# Redesigning a nanobody against TnpV

The target is the TnpV protein from the Pseudomonas aeruginosa group.

Target sequence: MQASQKPNAMQLPNDPMLTMDFEAMLLPELEQMPHWAQTYHQMLMELDPARLMQLSASGELQKHLMSHHDQMVDLELELMREWKLKHPAKENQTMQEAAGRNQQAKMHAKEVIREDMEKSIRLYALETSQKA

Starting nanobody, numbered sequentially along the chain: QVKLEESGGGLVQAGGSLRLSCAASGSIFASSTIGWFRQAPGKEREFVADIKWADGETYYADSVKGRFTIYRDNYKNTVYLQMNSLKPEDTAVYYCNAKHEYLTGDYWGQGTQVTVSS

Predicted starting complex, target first:
């Protein structure tokens, strides 16, 4: 009466790195990646794990995450710039008010990017499930 | 920054067909409208067709309606323009354009030449 020492790793994994990274990037490597790459990985794992596994198996995962990150950084800066044009600084703005305004622009940009990223992932997943 | 790369242009006889491609580097945003403009020598750039990435809704200029079809491939991050029944008046440089809902600026490709001979 002996169970395998690791049957639960496939059914009930105890290792967070294996749980968060089925056939994807190991957790320590993921934690070193920049913000939007980590966010995109998390959303893929939650919303389209089959695609995450496909990218990992093909060896394309890191490149895909980093390319996406670079695009989101550019989008974030553009969204912040547009927000600031619509919310001009006061003539006598203090340093503290300038930092707060910058933070508001950043929060706006991040909210838009997260919404757009989720829509994109869900659209891809829907189209893939309808290919039969 | 999103980069758009057009391809598929060339020389074709009147009545012929071409398919243009616009490939985006990186992810195409769900809130994007991607489309085509064209510019003939000595003329202003004019709208041809576009598609909303999220739901696939399309719009066409009257001059191309019924002859041109725009569609997207989510897997390849690519928008296509199928051009049928080409006329000499369709001769132009065709530019891919992308616009994000929350931004005022556009992204443009470098253009691809389409020449329709009579």
């Amino acid at each position: 009466m002996q169970a395998s020492q690791k049957p639960n790793a496939m059914q009930l994994p105890n290792d967070p790195m294996l749980t968060m990274d089925f056939e994807a990037m190991l957790l320590p490597e993921l934690e070193q990646m920049p913000h939007w790459a980590q966010t995109y990985h998390q959303m893929l794992m939650e919303l389209d794990p089959a695609r995450l596994m496909q990218l990992s198996a093909s060896g394309e995962l890191q490149k895909h995450l980093m390319s996406h990150h670079d695009q989101m950084v550019d989008l974030e800066l553009e969204l912040m710039r547009e927000w600031k044009l619509k919310h001009p600084a006061k003539e006598n703005q203090t340093m503290q008010e300038a930092a707060g305004r910058n933070q508001q622009a950043k929060m706006h940009a991040k909210e838009v990017i997260r919404e757009d990223m989720e829509k994109s992932i869900r659209l891809y997943a829907l189209e893939t499930s309808q290919k039969a | 920054q999103v980069k758009l790369e057009e391809s598929g242009g060339g020389l074709v006889q009147a009545g012929g067909s071409l398919r243009l491609s616009c490939a985006a580097s990186g992810s195409i945003f769900a809130s994007s409208t991607i489309g085509w403009f064209r510019q003939a020598p000595g003329k202003e750039r004019e709208f041809v067709a576009d598609i909303k990435w999220a739901d696939g809704e399309t719009y066409y200029a009257d001059s191309v309606k019924g002859r041109f079809t725009i569609y997207r491939d989510n897997y390849k991050n690519t928008v296509y323009l199928q051009m049928n029944s080409l006329k000499p008046e369709d001769t132009a440089v065709y530019y891919c354009n992308a616009k994000h809902e929350y931004l005022t600026g556009d992204y443009w490709g470098q253009g691809t030449q389409v020449t329709v001979s009579s």

All structures and binding effects here are computed rather than measured, and they could be mistaken.

## Round 1: Phe29Gln + Ser31Tyr

Problem: How does Phe29Gln + Ser31Tyr affect complex formation with the target?

Solution: Complex formation is predicted to be disfavoured. In the binder's CDR1 loop, Phe29 rests against target Met72, Leu75 and Asp116, while Ser31 hydrogen-bonds to that aspartate. The variant has no reliable pose. Lost hydrophobic packing or a crowding tyrosine could be responsible.

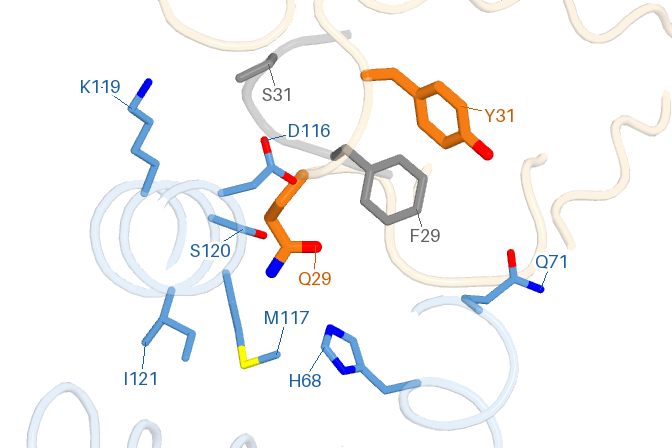
Phe29Gln + Ser31Tyr is overlaid on the earlier pose near target His68, Asp116 and Ser120, with old side chains gray, new ones orange and target residues blue. The close-ups each come from a single predicted structure, whose polar contacts are dashed; a bond that most other predictions lack is treated as absent in the text.

## Round 2: Ser31Pro + Ala54Tyr

Problem: If you try Ser31Pro + Ala54Tyr, what do you anticipate for binding?

Solution: A predicted decline. Proline lacks the hydroxyl and backbone NH of Ser31, so it may disrupt bonding to target Asp116. In CDR2, Ala54 only grazes target Leu123, and tyrosine may not fit. Without a dependable pose, neither can be singled out.

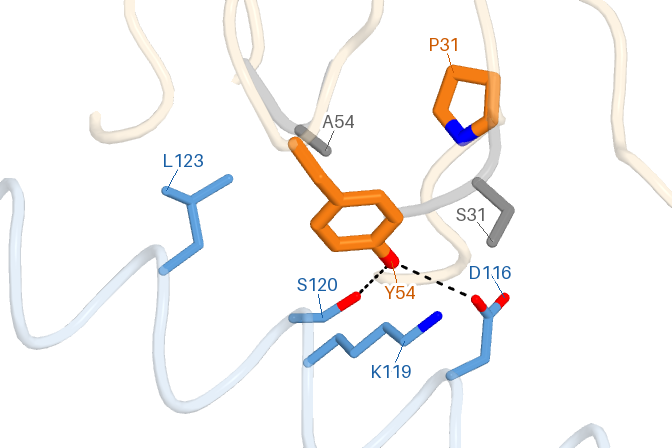
Ser31Pro + Ala54Tyr is shown with target Asp116 and Leu123.

## Round 3: Ser27Arg + Tyr102Val + Thr104Arg

Problem: Which bin fits Ser27Arg + Tyr102Val + Thr104Arg: stronger binder, weaker binder or no change?

Solution: Weaker binder, as modelled. Ser27 in CDR1 hydrogen-bonds to target His68. In CDR3, Tyr102 leans on target Val112 and Thr104 hydrogen-bonds to target Glu82. The variant cannot be placed with confidence, so the cause stays open.

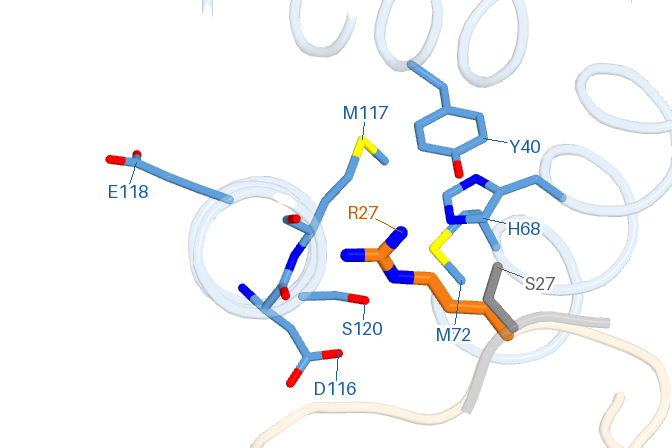
Ser27Arg is overlaid on the earlier pose near target Tyr40, His68 and Met72.

## Round 4: Thr104Gln

Problem: Does Thr104Gln leave affinity intact?

Solution: No, predicted affinity drops. Binder Thr104 sits against target Glu82, bonding through both backbone and side chain. Glutamine yields no trustworthy pose, perhaps because its longer side chain cannot reproduce that compact arrangement.

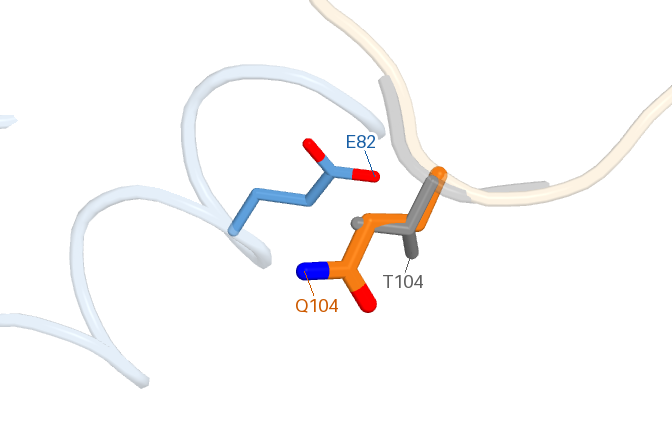
Thr104Gln is shown with target Glu82.

## Round 5: Leu103Arg

Problem: In which direction does Leu103Arg shift affinity?

Solution: Downward, by prediction. Leu103 in CDR3 nestles against target Glu78, Leu79 and Glu82. Arginine could pair with the glutamates, yet no clear pose emerges. This patch may instead reward nonpolar contact with the leucine and the glutamates' carbon stems.

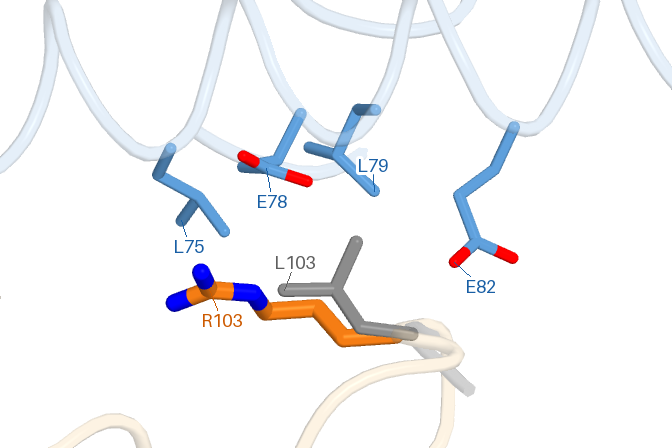
Leu103Arg is overlaid on the earlier pose near target Glu78, Leu79 and Glu82.

## Round 6: Ala30Phe

Problem: Would swapping the running best for the Ala30Phe variant improve our hit?

Solution: Yes, a large predicted improvement. Ala30 in CDR1 touches target Lys119 and Ser120, with a backbone hydrogen bond to Asp116. Phenylalanine keeps these, adds a backbone bond to target Ser120 and reaches Leu123, plausibly burying more nonpolar surface. The variant replaces the starting design as the running best.

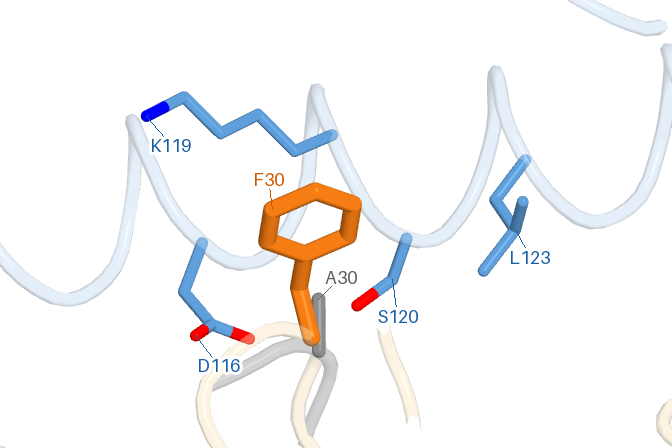
Ala30Phe is shown with target Asp116, Lys119, Ser120 and Leu123.

## Round 7: Phe29Ser

Problem: What does Phe29Ser do to complex formation?

Solution: It is predicted to be strongly disfavoured. The binder loses the ring that covers target Met72, Leu75 and Asp116, and the pose becomes uncertain. Serine is probably too small and polar for this patch.

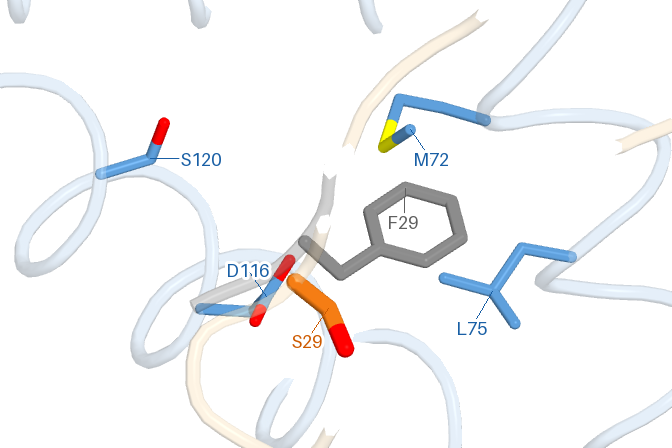
Phe29Ser is shown with target Met72, Leu75 and Asp116.

## Round 8: Phe29Leu + Ser31Asn + Gly105Arg

Problem: What would you anticipate from Phe29Leu + Ser31Asn + Gly105Arg?

Solution: A predicted improvement, and all three carry forward. Binder Leu29 gives up target Met72 but holds Leu75 and Asp116. Binder Asn31 keeps only the backbone bond to target Asp116. In CDR3, where glycine merely brushes target Glu82, Arg105 forms a salt bridge with target Glu78. That pairing may help, though its share is not isolated.

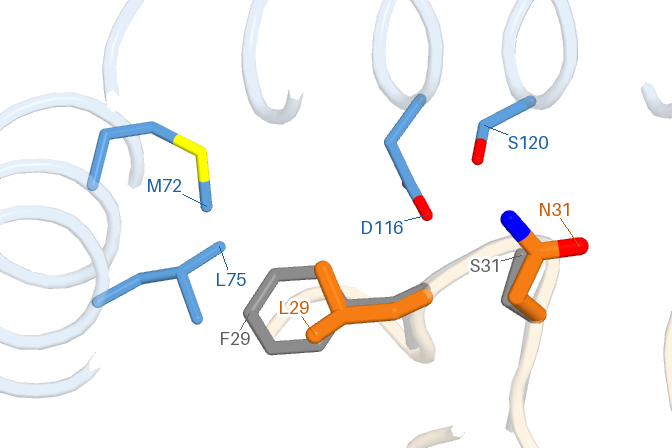
Phe29Leu + Ser31Asn is shown with target Met72, Leu75 and Asp116.

## Round 9: Ser27Gln + Ile28Phe + Phe30Val + Tyr107Arg

Problem: Does Ser27Gln + Ile28Phe + Phe30Val + Tyr107Arg belong under stronger, weaker or unchanged?

Solution: Stronger, by prediction, and all four are kept. In CDR1, Ile28 hardly reaches target Ser120, whereas Phe28 settles among target Tyr40, His68, Met72, Asp116, Met117 and Ser120. In CDR3, Arg107 turns a hydrogen bond with target Glu78 into a salt bridge.

Binder Gln27 trades hydrogen bonds to target His68 and Gln71 for packing against Gln71. Binder Val30 stays against the target but loses its backbone bonds and contact with target Leu123. Nearby, binder Leu29 loses its packing, and Asn31 gains bonds to target Glu115 and Asp116. The loop appears to reseat around the new ring.

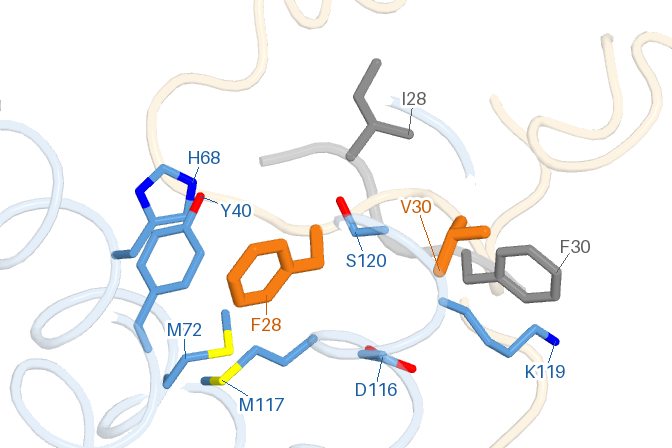
Ile28Phe + Phe30Val is shown with target Tyr40, His68, Met72, Met117 and Lys119.

## Round 10: Phe28Met + Tyr102Thr + Arg105Lys

Problem: Is affinity intact after Phe28Met + Tyr102Thr + Arg105Lys?

Solution: No, modelled affinity drops sharply. Binder Met28 stays in the pocket but misses target Tyr40 and Ser120. Binder Thr102 picks up target Leu79, while both it and Asn31 lose hydrogen bonds to target Glu115. Binder Lys105 lacks arginine's backbone bond to target Glu82. Any of these losses could contribute.

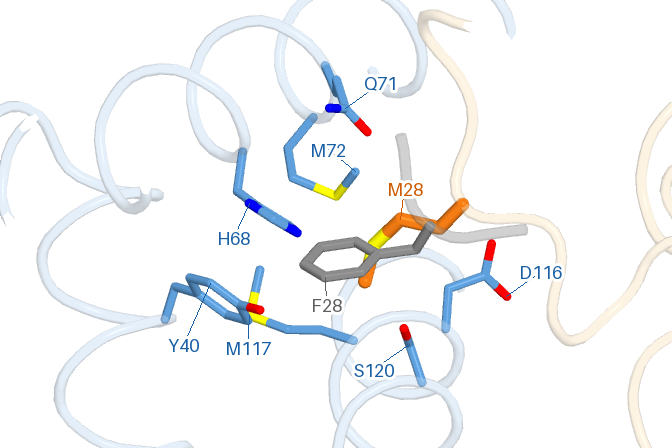
Phe28Met is shown with target Tyr40, His68, Met72 and Met117.

## Round 11: Gln27Ser

Problem: Which way does Gln27Ser move affinity?

Solution: Neither way; predicted affinity is about the same. Binder Gln27 lies against target Gln71, while serine only skims Gln71 and His68. That packing seems to matter little. The running best keeps glutamine.

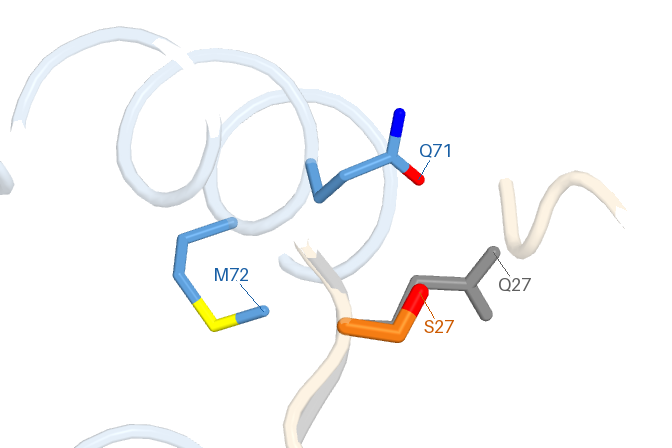
Gln27Ser is shown with target Gln71 and Met72.

## Round 12: Phe28Ile

Problem: Would the Phe28Ile variant improve on the running best?

Solution: No, a large predicted setback. Isoleucine vacates the pocket and just grazes target Ser120. Binder Leu29 regains target Leu75 and Asp116, but binder Asn31 loses bonds to target Glu115 and Asp116. This lone reversion shows how much the running best depends on Phe28.

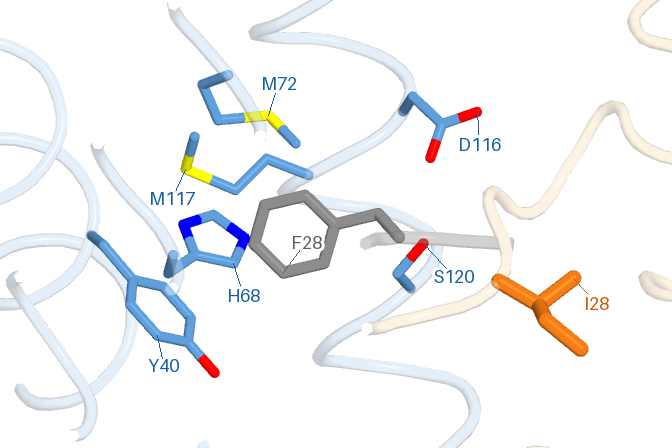
Phe28Ile is shown with target Tyr40, His68, Met72 and Ser120.

## Round 13: Phe28Lys

Problem: How does complex formation respond to Phe28Lys?

Solution: It is predicted to be heavily disfavoured. Binder Phe28 sits among the target's aromatic rings and methionines, and lysine gives no credible pose. Burying a charge there is probably costly.

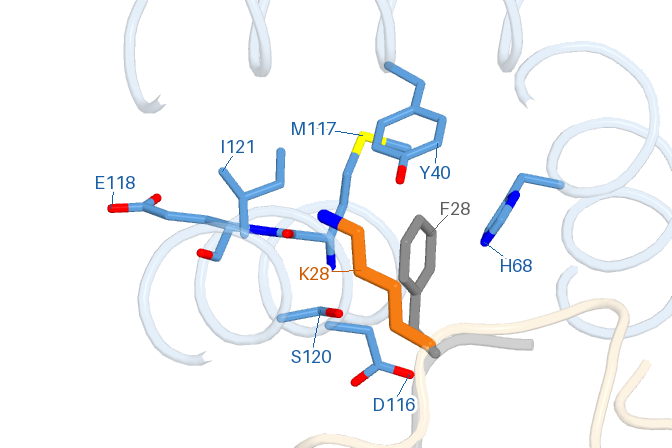
Phe28Lys is overlaid on the earlier pose near target Tyr40, His68 and Met117.

## Round 14: Phe28Ile + His100Phe

Problem: If you try Phe28Ile + His100Phe, what do you expect?

Solution: A steep predicted decline. Binder Ile28 makes no lasting contact. In CDR3, Phe100 meets target Leu75 and Val112 but forfeits histidine's hydrogen bond to Asp116. The new packing does not rescue Phe28Ile, and the effect of His100Phe alone remains unknown.

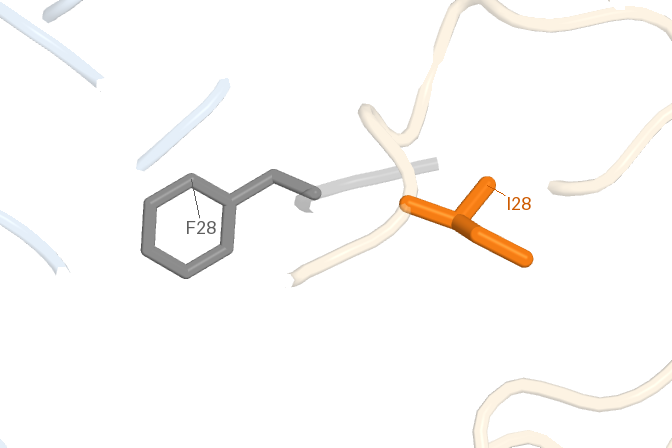
Phe28Ile is shown with the old binder laid onto the new pose and no target residue within drawing range.

## Round 15: Leu103His

Problem: Where does Leu103His go: stronger binder, weaker binder or no change?

Solution: Weaker binder, as computed. Histidine keeps target Leu79 but loses leucine's contact with Glu78 and Glu82, and hydrogen bonds gained elsewhere do not compensate. As with arginine, a more polar side chain seems a poorer match.

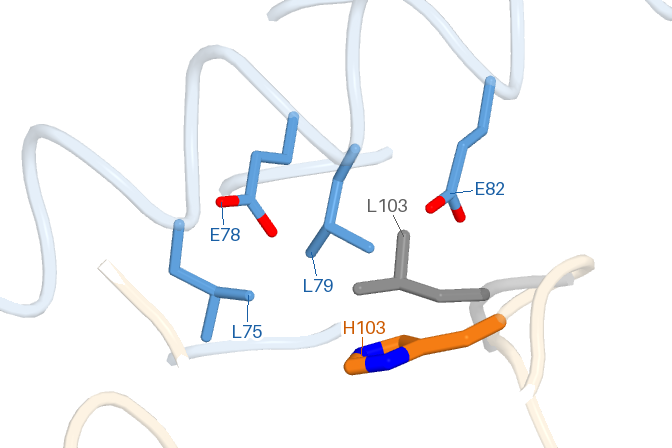
Leu103His is shown with target Glu78, Leu79 and Glu82.

## Round 16: Gly26Asp + Phe28Leu

Problem: Does Gly26Asp + Phe28Leu preserve affinity?

Solution: No, predicted affinity falls a long way. Position 26 in CDR1 makes only glancing contact either way. Binder Leu28 retains target His68, Met72 and Met117 but misses Tyr40, Asp116 and Ser120, and bonds to target Glu115 disappear. An underfilled pocket is plausible, though losing glycine's flexibility could also matter.

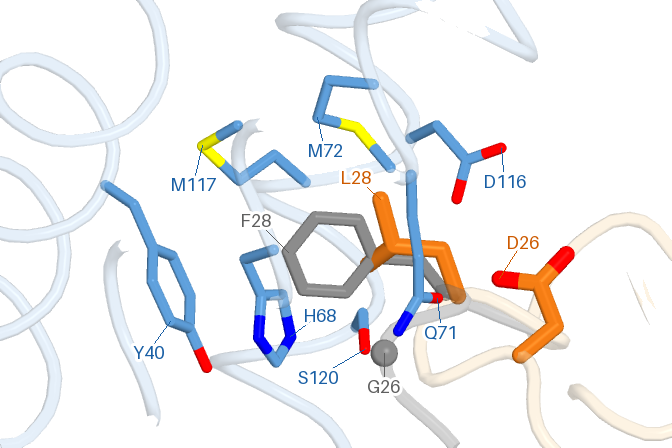
Gly26Asp + Phe28Leu is shown with target Tyr40, His68, Gln71 and Met117.

## Round 17: Val30Ala + Ala54Ser

Problem: In which direction does Val30Ala + Ala54Ser shift affinity?

Solution: Upward, by prediction, and both replacements are kept. Binder Ala30 drops valine's contact with target Asp116 but retains Lys119 and Ser120. The backbones of binder Ala30 and Leu29 now hydrogen-bond to target Ser120, while binder Ser54, like alanine, scarcely meets target Leu123. A smaller residue 30 may let the loop sit closer, but neither replacement is tested alone.

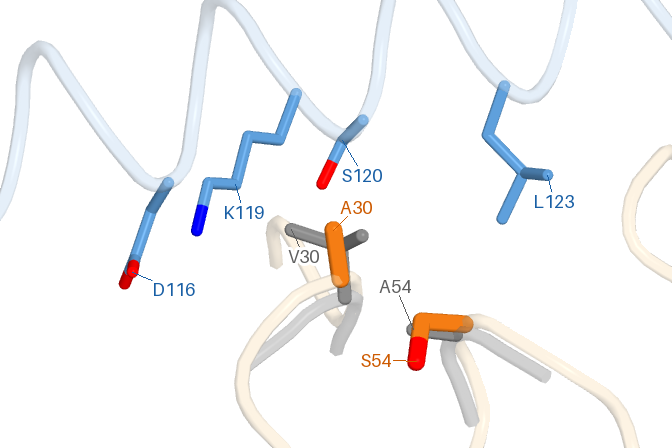
Val30Ala + Ala54Ser is shown with target Lys119, Ser120 and Leu123.

## What TnpV wants from a binder

The overall best comes from round 17. It has a confidently modelled interface and is predicted to bind far better than the start. It carries Ser27Gln + Ile28Phe + Phe29Leu + Ser31Asn + Ala54Ser + Gly105Arg + Tyr107Arg.

Final sequence: QVKLEESGGGLVQAGGSLRLSCAASGQFLANSTIGWFRQAPGKEREFVADIKWSDGETYYADSVKGRFTIYRDNYKNTVYLQMNSLKPEDTAVYYCNAKHEYLTRDRWGQGTQVTVSS

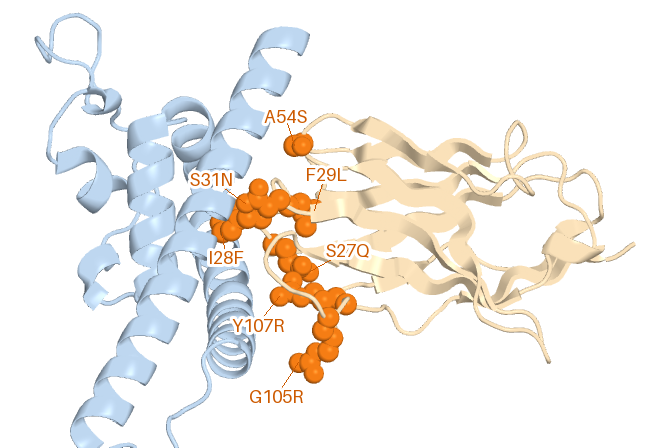
The final complex shows the target in pale blue, the binder in pale orange and side chains that differ from the start as orange spheres.

Above all, the predictions favour phenylalanine at binder position 28, filling the pocket lined by target Tyr40, His68, Met72 and Met117. Every variant that replaces it with an aliphatic or charged residue fares far worse. Position 29 appears to prefer a hydrophobic side chain, at least before Phe28 arrives. Position 30 depends on context: phenylalanine helps greatly in the starting loop, yet the best design uses alanine.

Around this core, the favoured binder meets the target's acidic helices with hydrogen bonds and positive charges. Its Asn31, His100 and Tyr102 engage the target's Glu115 and Asp116 patch, its Thr104 bonds to target Glu82, and its Arg107 pairs with target Glu78. Framework residues Arg72, Asn74 and Tyr75, never varied, hold the region around target Glu127.

The predictions argue against lengthening binder Thr104 to glutamine or making Leu103 polar, even with glutamates next door. Binder position 27 is more forgiving, accepting either serine or glutamine.